Designing a minibinder for a VbhA domain antitoxin

How can a small protein cover oily side chains while also satisfying the charged and polar groups beside them? That is the problem posed by this site on an antitoxin VbhA domain-containing protein from Corynebacterium, where leucines, methionines and aromatic rings lie among glutamates and glutamines.

The target sequence is MTIDFSSIKGLEQWVSVFPEQFEPLSQPQRRLLANALANGAHEGWEPTEAEVQLLADQVAGSRPQLTMDELMVLY

The starting binder, 92 residues long, is SDDDDKSSKLFRIIALYFMINLSILPGINSKDKKEIKKRLKEMANTKDEKIRKENIKKLIDLMKKVMEENDDEDDRKALDDIKDILRKQLAQ

In silico complex, binder last:
């Protein structure tokens, strides 16, 4: 399914696109992830579900745990 | 081709990752947040490696400034982790 990220507006629409990634997040955490995705959408960036999962995992933690080695595994 | 796709995707995710950290970490003023976001977008969108590395260098300098102004040990560690990601990309 191809989704036009630039047409996604607001938190509820972002949640409907990535329901599994947003489901475990609190409402403030959901806003953080949605805002980041919206910023990327304005630039034409369309991350995959796996990439959004990585970002959601970071949002769920109190601090970033992501390393360059973990990023390089994705690419 | 493949190289362009991989580089573009990597830097886009790095940029999104840092934008989330900017929102999570207290003590970063709005002026610095704007500048960091601007540099992240330029880093991720350019195909010119010289311009990309220039933005990475400026981002590292901004991270050092923000770290110096932050008194919280956990926040400074998170900022240092972000800076290390940028340093590894610059060394590449």
């Amino acid at each position: 399914m191809t989704i036009d990220f630039s047409s996604i507006k607001g938190l509820e629409q972002w949640v409907s696109v990535f329901p599994e990634q947003f489901e475990p997040l609190s409402q403030p955490q959901r806003r953080l992830l949605a805002n980041a995705l919206a910023n990327g959408a304005h630039e034409g960036w369309e991350p995959t579900e796996a990439e959004v999962q990585l970002l959601a995992d970071q949002v769920a933690g109190s601090r970033p745990q992501l390393t360059m080695d973990e990023l390089m595994v994705l690419y | 081709s493949d190289d362009d796709d991989k580089s573009s995707k990597l830097f886009r995710i790095i940029a999104l990752y840092f934008m989330i950290n900017l929102s999570i970490l207290p003590g970063i003023n709005s002026k610095d947040k704007k500048e960091i976001k601007k540099r992240l977008k330029e880093m991720a969108n350019t195909k010119d490696e010289k311009i990309r590395k220039e933005n990475i260098k400026k981002l590292i300098d901004l991270m050092k400034k923000v770290m110096e102004e932050n008194d919280d040990e956990d926040d400074r560690k998170a900022l240092d982790d972000i800076k290390d990601i940028l340093r590894k990309q610059l060394a590449q």

All structures here are computed rather than measured, and each edit's effect is inferred from how a predictive model rates the interface. Edits are always to the binder. Each mutant is made from and compared with the reference, the best design so far.

What do Arg12Met and Asn21Gly do to the first helix, where Arg12 rests on target Trp45 and Asn21 hydrogen-bonds to target Gln58? The mutant scores below the reference. Met12 lies against target Glu43 and Trp45, but Gly21 cannot make the side-chain bond, and binder Ala15 and Met19 leave Trp45. Either edit could be responsible.

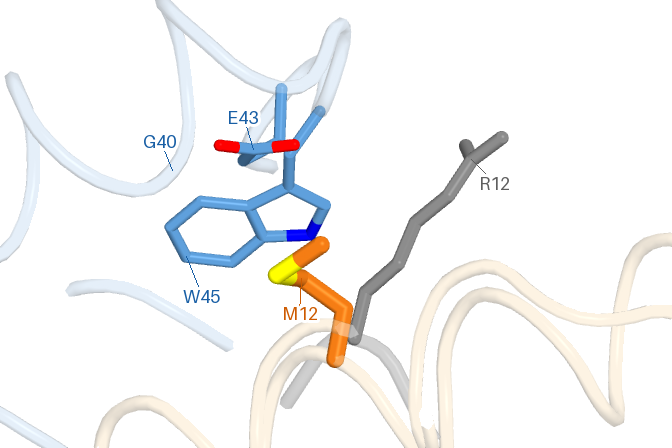
Arg12Met near target Gly40, Glu43 and Trp45, with the old side chain gray, the new one orange and target residues blue. Throughout, dashed lines are the polar contacts of just the one model drawn; some don't hold up in repeat predictions, and the text doesn't count them.

What about Asn21Gly alone, removing the amide that bonds to target Gln58? This too is expected to hurt. Gly21 only grazes Gln58, and binder Leu10 loses target Tyr75. Binder Tyr17 and Ile20 gain contact with Gln58, apparently too little to compensate in this sequence.

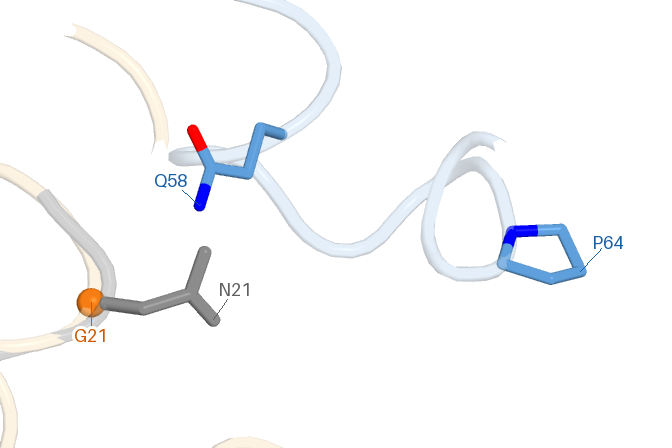
Asn21Gly beside target Gln58 and Pro64.

How do Lys9Arg and Asp81Gln fare, when Lys9 leans on target Tyr75 and Asp81, in the fourth helix, has no lasting contact? The pair is expected to help and joins the reference. Arg9 keeps Tyr75, adds a backbone hydrogen bond to it, bonds to the backbone of target Glu46 and forms a salt bridge with target Glu51. Gln81 meets target Gln65. Arginine's broad charged tip plausibly suits this acidic patch, though the credit cannot be divided.

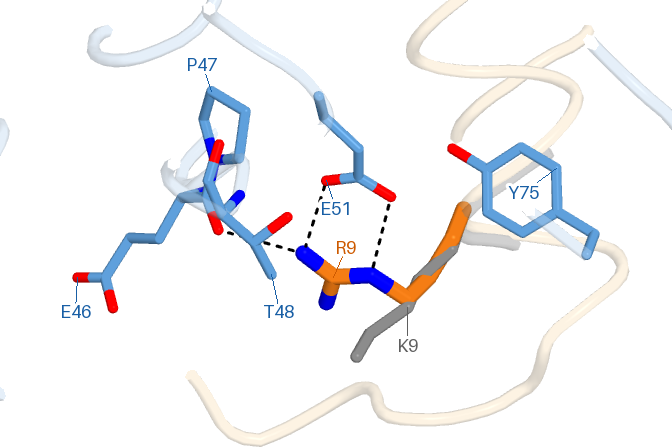
Lys9Arg among target Glu46, Pro47, Thr48, Glu51 and Tyr75.

What follows from combining Leu10Met, Phe11Tyr, Arg12Met and Asn21Gly? Leu10 touches target Leu71 and Tyr75, Phe11 has no steady partner, Arg12 touches target Trp45, and Asn21 now just brushes target Pro64. The mutant is inferior by the score. Met10 keeps the same partners, Tyr11 finds none, Met12 adds target Pro47, and Gly21 skims target Gln58. Binder Met19 and Ile24 lose target Asn39 and Leu32, respectively, but no single cause stands out.

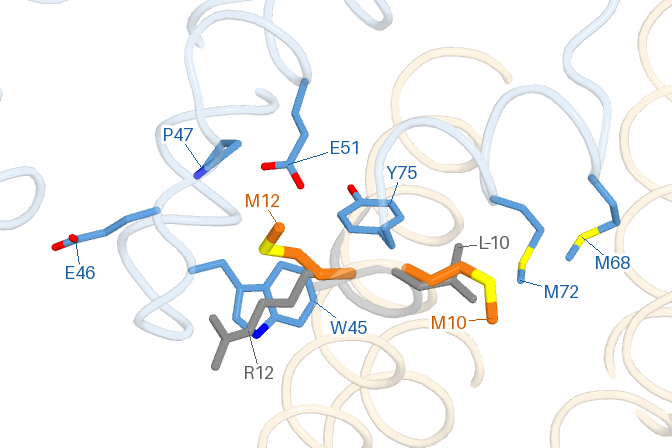
Leu10Met and Arg12Met with target Trp45, Glu46, Pro47, Glu51, Met68, Met72 and Tyr75.

How does the interface take Asp3Arg, Leu10Phe, Ser30Asp and Asn45Leu? Asp3 and Ser30 make no stable contact, Leu10 lies on target Leu71 and Tyr75, and binder Asn45, in the second helix, hydrogen-bonds to target Glu43 and Trp45. The mutant scores far below the reference. Arg3 and Asp30 remain unengaged, and Phe10 adds target Met68. Leu45 keeps its neighbors but has no polar group to offer them, a likely contributor.

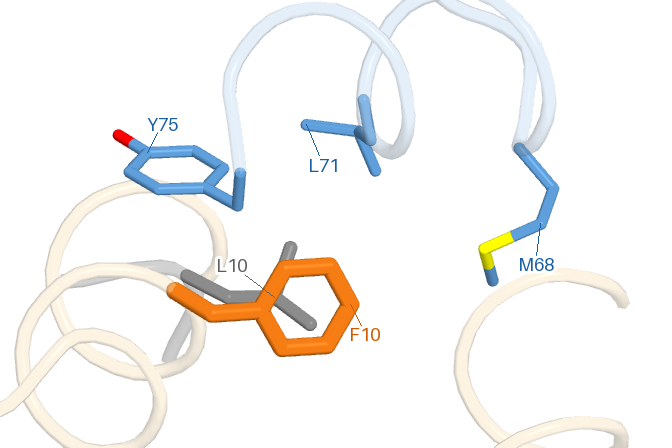
Leu10Phe against target Met68, Leu71 and Tyr75.

What happens with Arg9Asp and Leu16Pro, given that Arg9 pairs with target Glu51 and Leu16 sits against target Trp45 and Leu55? They are expected to hurt badly, and the binder can no longer be placed reliably. Aspartate would face a like charge and proline tends to break helices, so either might be the cause.

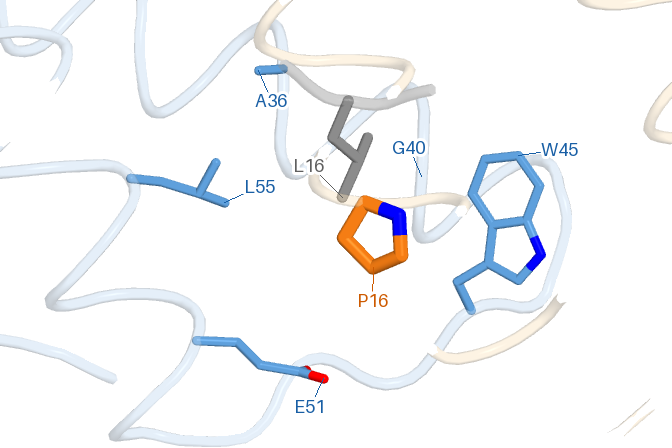
Leu16Pro with target Ala36, Gly40, Trp45, Glu51 and Leu55.

What comes of Leu10Met, Ile13Leu, Lys88Gln and Gln89Leu? Leu10 contacts target Leu71 and Tyr75, Ile13 contacts target Glu51 and Leu55, and Lys88 and Gln89 hardly reach target Met68. Superior by the score, this mutant becomes the reference. Met10 retains its partners, Leu13 adds Tyr75, and both Gln88 and Leu89 settle on Met68. Binder Leu16 also gains target Pro47, and binder Tyr17 bonds to target Gln65. The edits together probably cover the oily surface more fully.

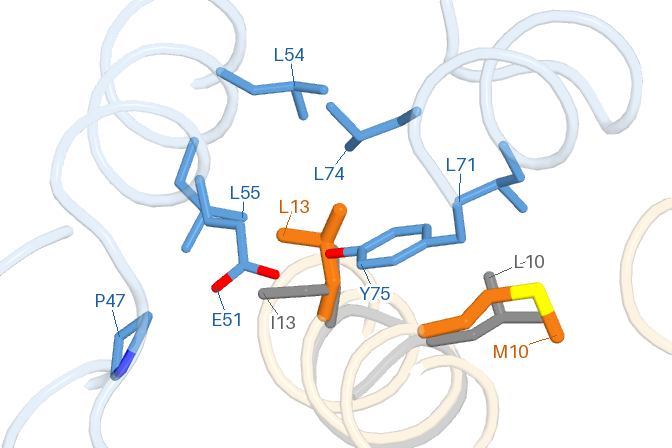
Ile13Leu and Leu10Met with target Pro47, Glu51, Leu54, Leu55, Leu71, Leu74 and Tyr75.

What do Leu13Asn, Ile14Trp, Leu16Lys and Ile20Tyr do along the first helix? On the target, Leu13 touches Glu51, Leu55 and Tyr75; Ile14 touches Leu71; Leu16 touches Trp45, Pro47 and Leu55; and Ile20 touches Ala36, Leu55 and Val59. The score falls far below the reference's. The binder shifts, Asn13 keeps only Tyr75, and Lys16 pairs with Glu51 while binder Arg9 loses it. Trp14 and Tyr20 find extra neighbors, but bulky or polar groups probably disrupt the close aliphatic fit.

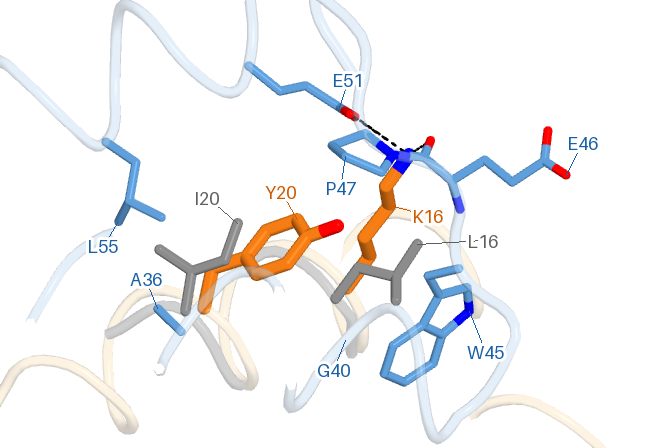
Ile20Tyr and Leu16Lys with target Ala36, Gly40, Trp45, Glu46, Pro47, Glu51 and Leu55, the old binder overlaid on the new pose.

How do Lys6Arg and Arg12Met perform, where Lys6 grazes target Tyr75 and Arg12 lies on target Trp45? They are expected to hurt. Arg6 rests on Tyr75 and Met12 adds target Glu43, but binder Leu16 loses target Pro47 and binder Met19 leaves Trp45. Looser packing there may explain it.

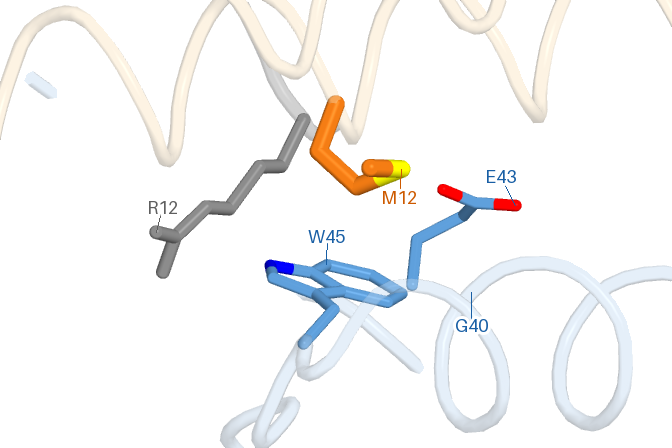
Arg12Met near target Gly40, Glu43 and Trp45.

What does Asn21Gly do in the present reference, where Asn21 again hydrogen-bonds to target Gln58? Here it scores above the reference and is kept. Gly21 scarcely meets Gln58, while binder Tyr17 gains target Leu55. Both also happened when this edit hurt, so the contacts do not explain the reversal. Its effect seems to depend on the surrounding sequence.

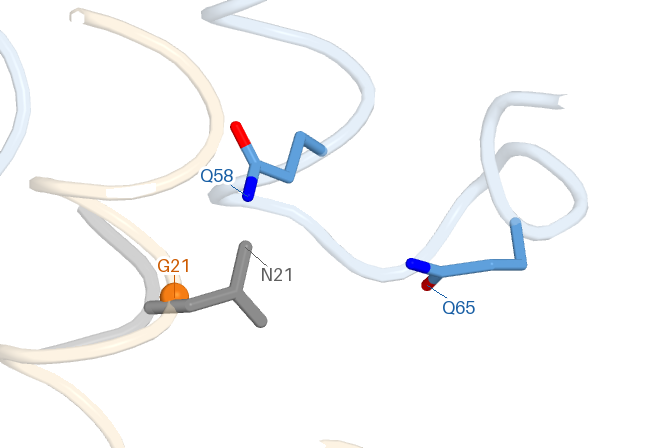
Asn21Gly beside target Gln58 and Gln65.

What is the effect of Arg12Phe, Leu13Phe, Tyr17Phe and Gln92Arg? Arg12 touches target Trp45, Leu13 touches target Glu51, Leu55 and Tyr75, and Gln92 skims target Met68 and Met72. Tyr17 lies along target Leu54, Leu55 and Gln58, bonding to target Gln65 and the Leu66 backbone. The mutant is far inferior by the score. Phe12 adds target Glu43, Phe13 spreads across more surface and Arg92 meets Met72, but Phe17, lacking a hydroxyl, loses the bonds to Gln65 and Leu66. That loss, or crowding by Phe13, may outweigh the added contact.

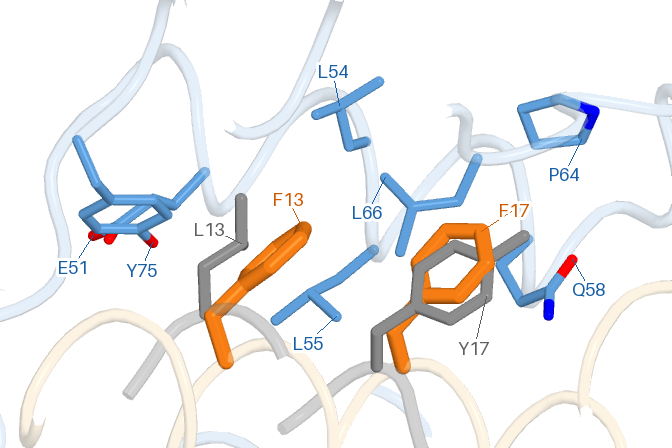
Tyr17Phe and Leu13Phe with target Glu51, Leu54, Leu55, Gln58, Pro64, Leu66 and Tyr75.

Does Lys6Ile matter, when Lys6 only brushes target Tyr75? It scores about level with the reference, which stays. Ile6 packs against the ring, while binder Tyr17 loses its bond to target Gln65. This edge position seems to contribute little.

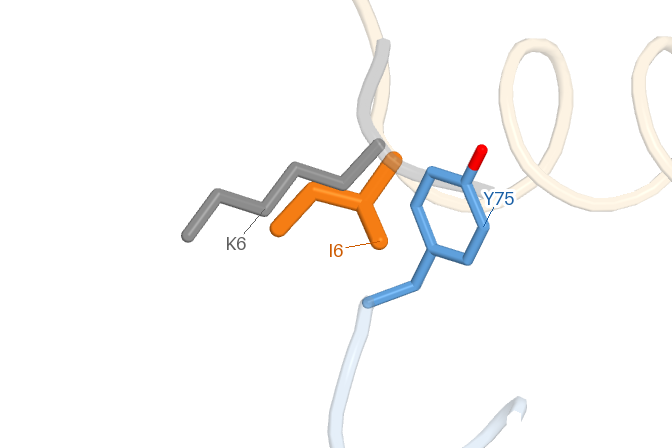
Lys6Ile next to target Tyr75.

What about Met19Lys and Ala44Asp, replacing residues that both rest on target Trp45? These are expected to hurt greatly. Lys19 merely grazes target Asn39, and Asp44 lies near the negative target Glu43. Binder Arg12 gains a salt bridge to Glu43, but uncovering the tryptophan and bringing like charges together probably cost more.

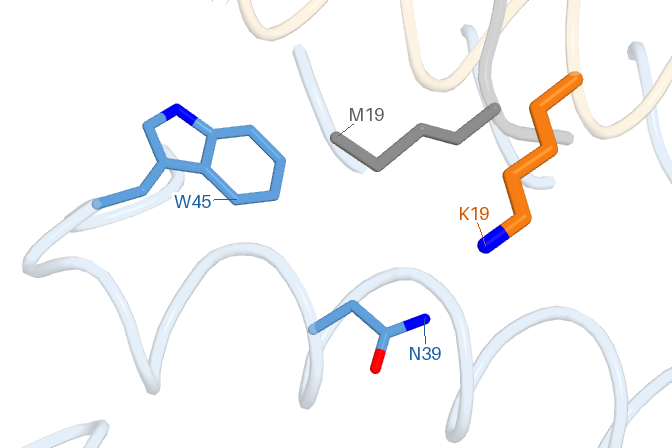
Met19Lys near target Asn39 and Trp45.

How do Ile14Leu and Ile85Val fare, with Ile14 on target Leu71 and Ile85 lightly touching target Leu66, Met68 and Leu71? The mutant scores far below the reference. Both new residues keep the old partners, though binder Ala15, Leu16 and Tyr17 lose target Trp45, Pro47 and Gln65, respectively. Altered packing between binder helices is possible, but the contacts leave so large a drop unexplained.

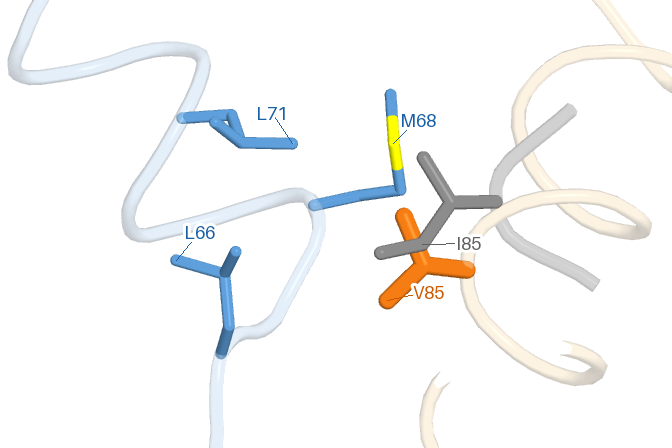
Ile85Val with target Leu66, Met68 and Leu71.

What results from Arg12Tyr and Gln88Phe, where Arg12 meets target Trp45 and Gln88 meets target Met68? By the score, the mutant is much inferior. The rings keep those partners, while binder Met10, Leu16 and Lys41 lose target Leu71, Pro47 and Trp45, respectively. Rigid bulk may disturb the neighboring fit.

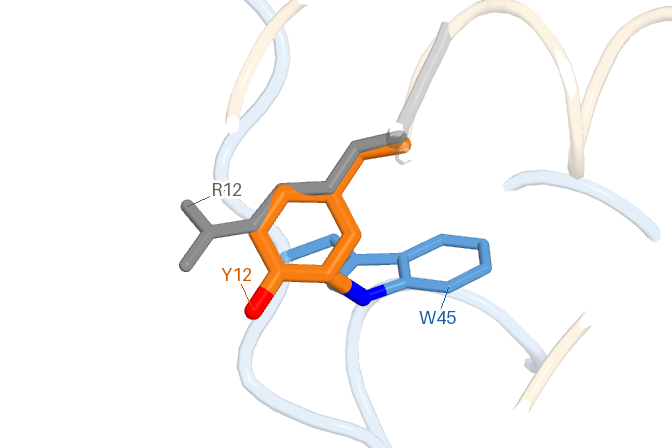
Arg12Tyr against target Trp45.

What does Asp72Asn change, in a binder loop with no steady target contact? It is expected to make little difference and is not kept. Asn72 also stays clear of the target, so this charge probably matters little to the interface.

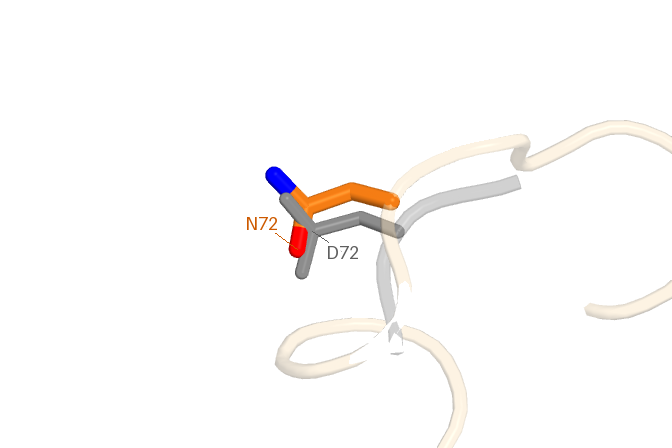
Asp72Asn, with no target residue near enough to draw.

And what of Asn45Lys, where binder Asn45 hydrogen-bonds to target Glu43 and Trp45 and packs against the latter? This edit alone is expected to hurt severely. Lys45 forms a salt bridge with Glu43 but gives up the hydrogen bonds and the tryptophan contact. A compact amide seems to serve both partners as lysine cannot, which also fits the result with leucine.

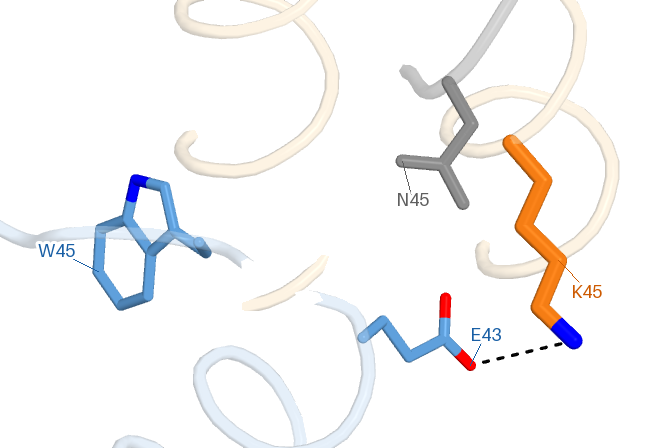
Asn45Lys beside target Glu43 and Trp45.

The best design carries Lys9Arg, Leu10Met, Ile13Leu, Asn21Gly, Asp81Gln, Lys88Gln and Gln89Leu. It scores far above the start, with a confidently predicted interface.

Its sequence is SDDDDKSSRMFRLIALYFMIGLSILPGINSKDKKEIKKRLKEMANTKDEKIRKENIKKLIDLMKKVMEENDDEDDRKALDQIKDILRQLLAQ

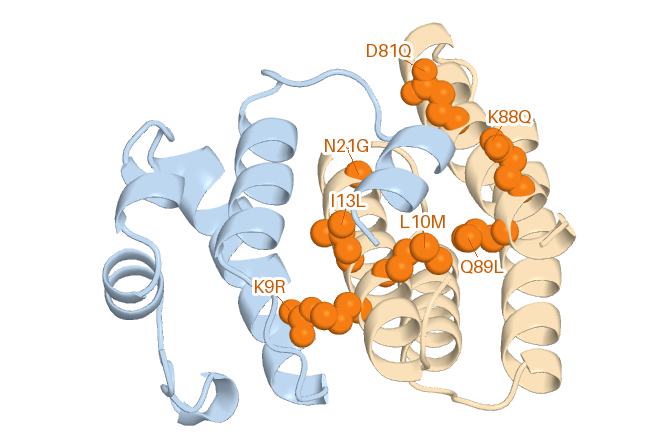
The final complex, with the target pale blue, the binder pale orange and side chains that differ from the start as orange spheres.

So what does this target want? The predictions favor a first helix with medium-sized hydrophobic side chains at binder positions 10, 13, 14, 16 and 20, covering target Leu55, Leu71, Tyr75 and their neighbors. They favor binder Arg9 facing target Glu51, and binder Tyr17 bonding to target Gln65 and Leu66. Around target Trp45 and Glu43, they favor the binder's Arg12, Ala15, Met19, Lys41, Ala44 and especially Asn45. Binder Gln88 and Leu89 cover target Met68, while glycine at binder position 21 is favored only in the later sequence.

The predictions argue against proline within the first helix, acids facing the target's glutamates, and bulky rings or charges in place of the aliphatic contacts, although these were tested only in combinations. Even conservative swaps at binder positions 14 and 85 score poorly together, and a new salt bridge is no assurance of stronger predicted binding.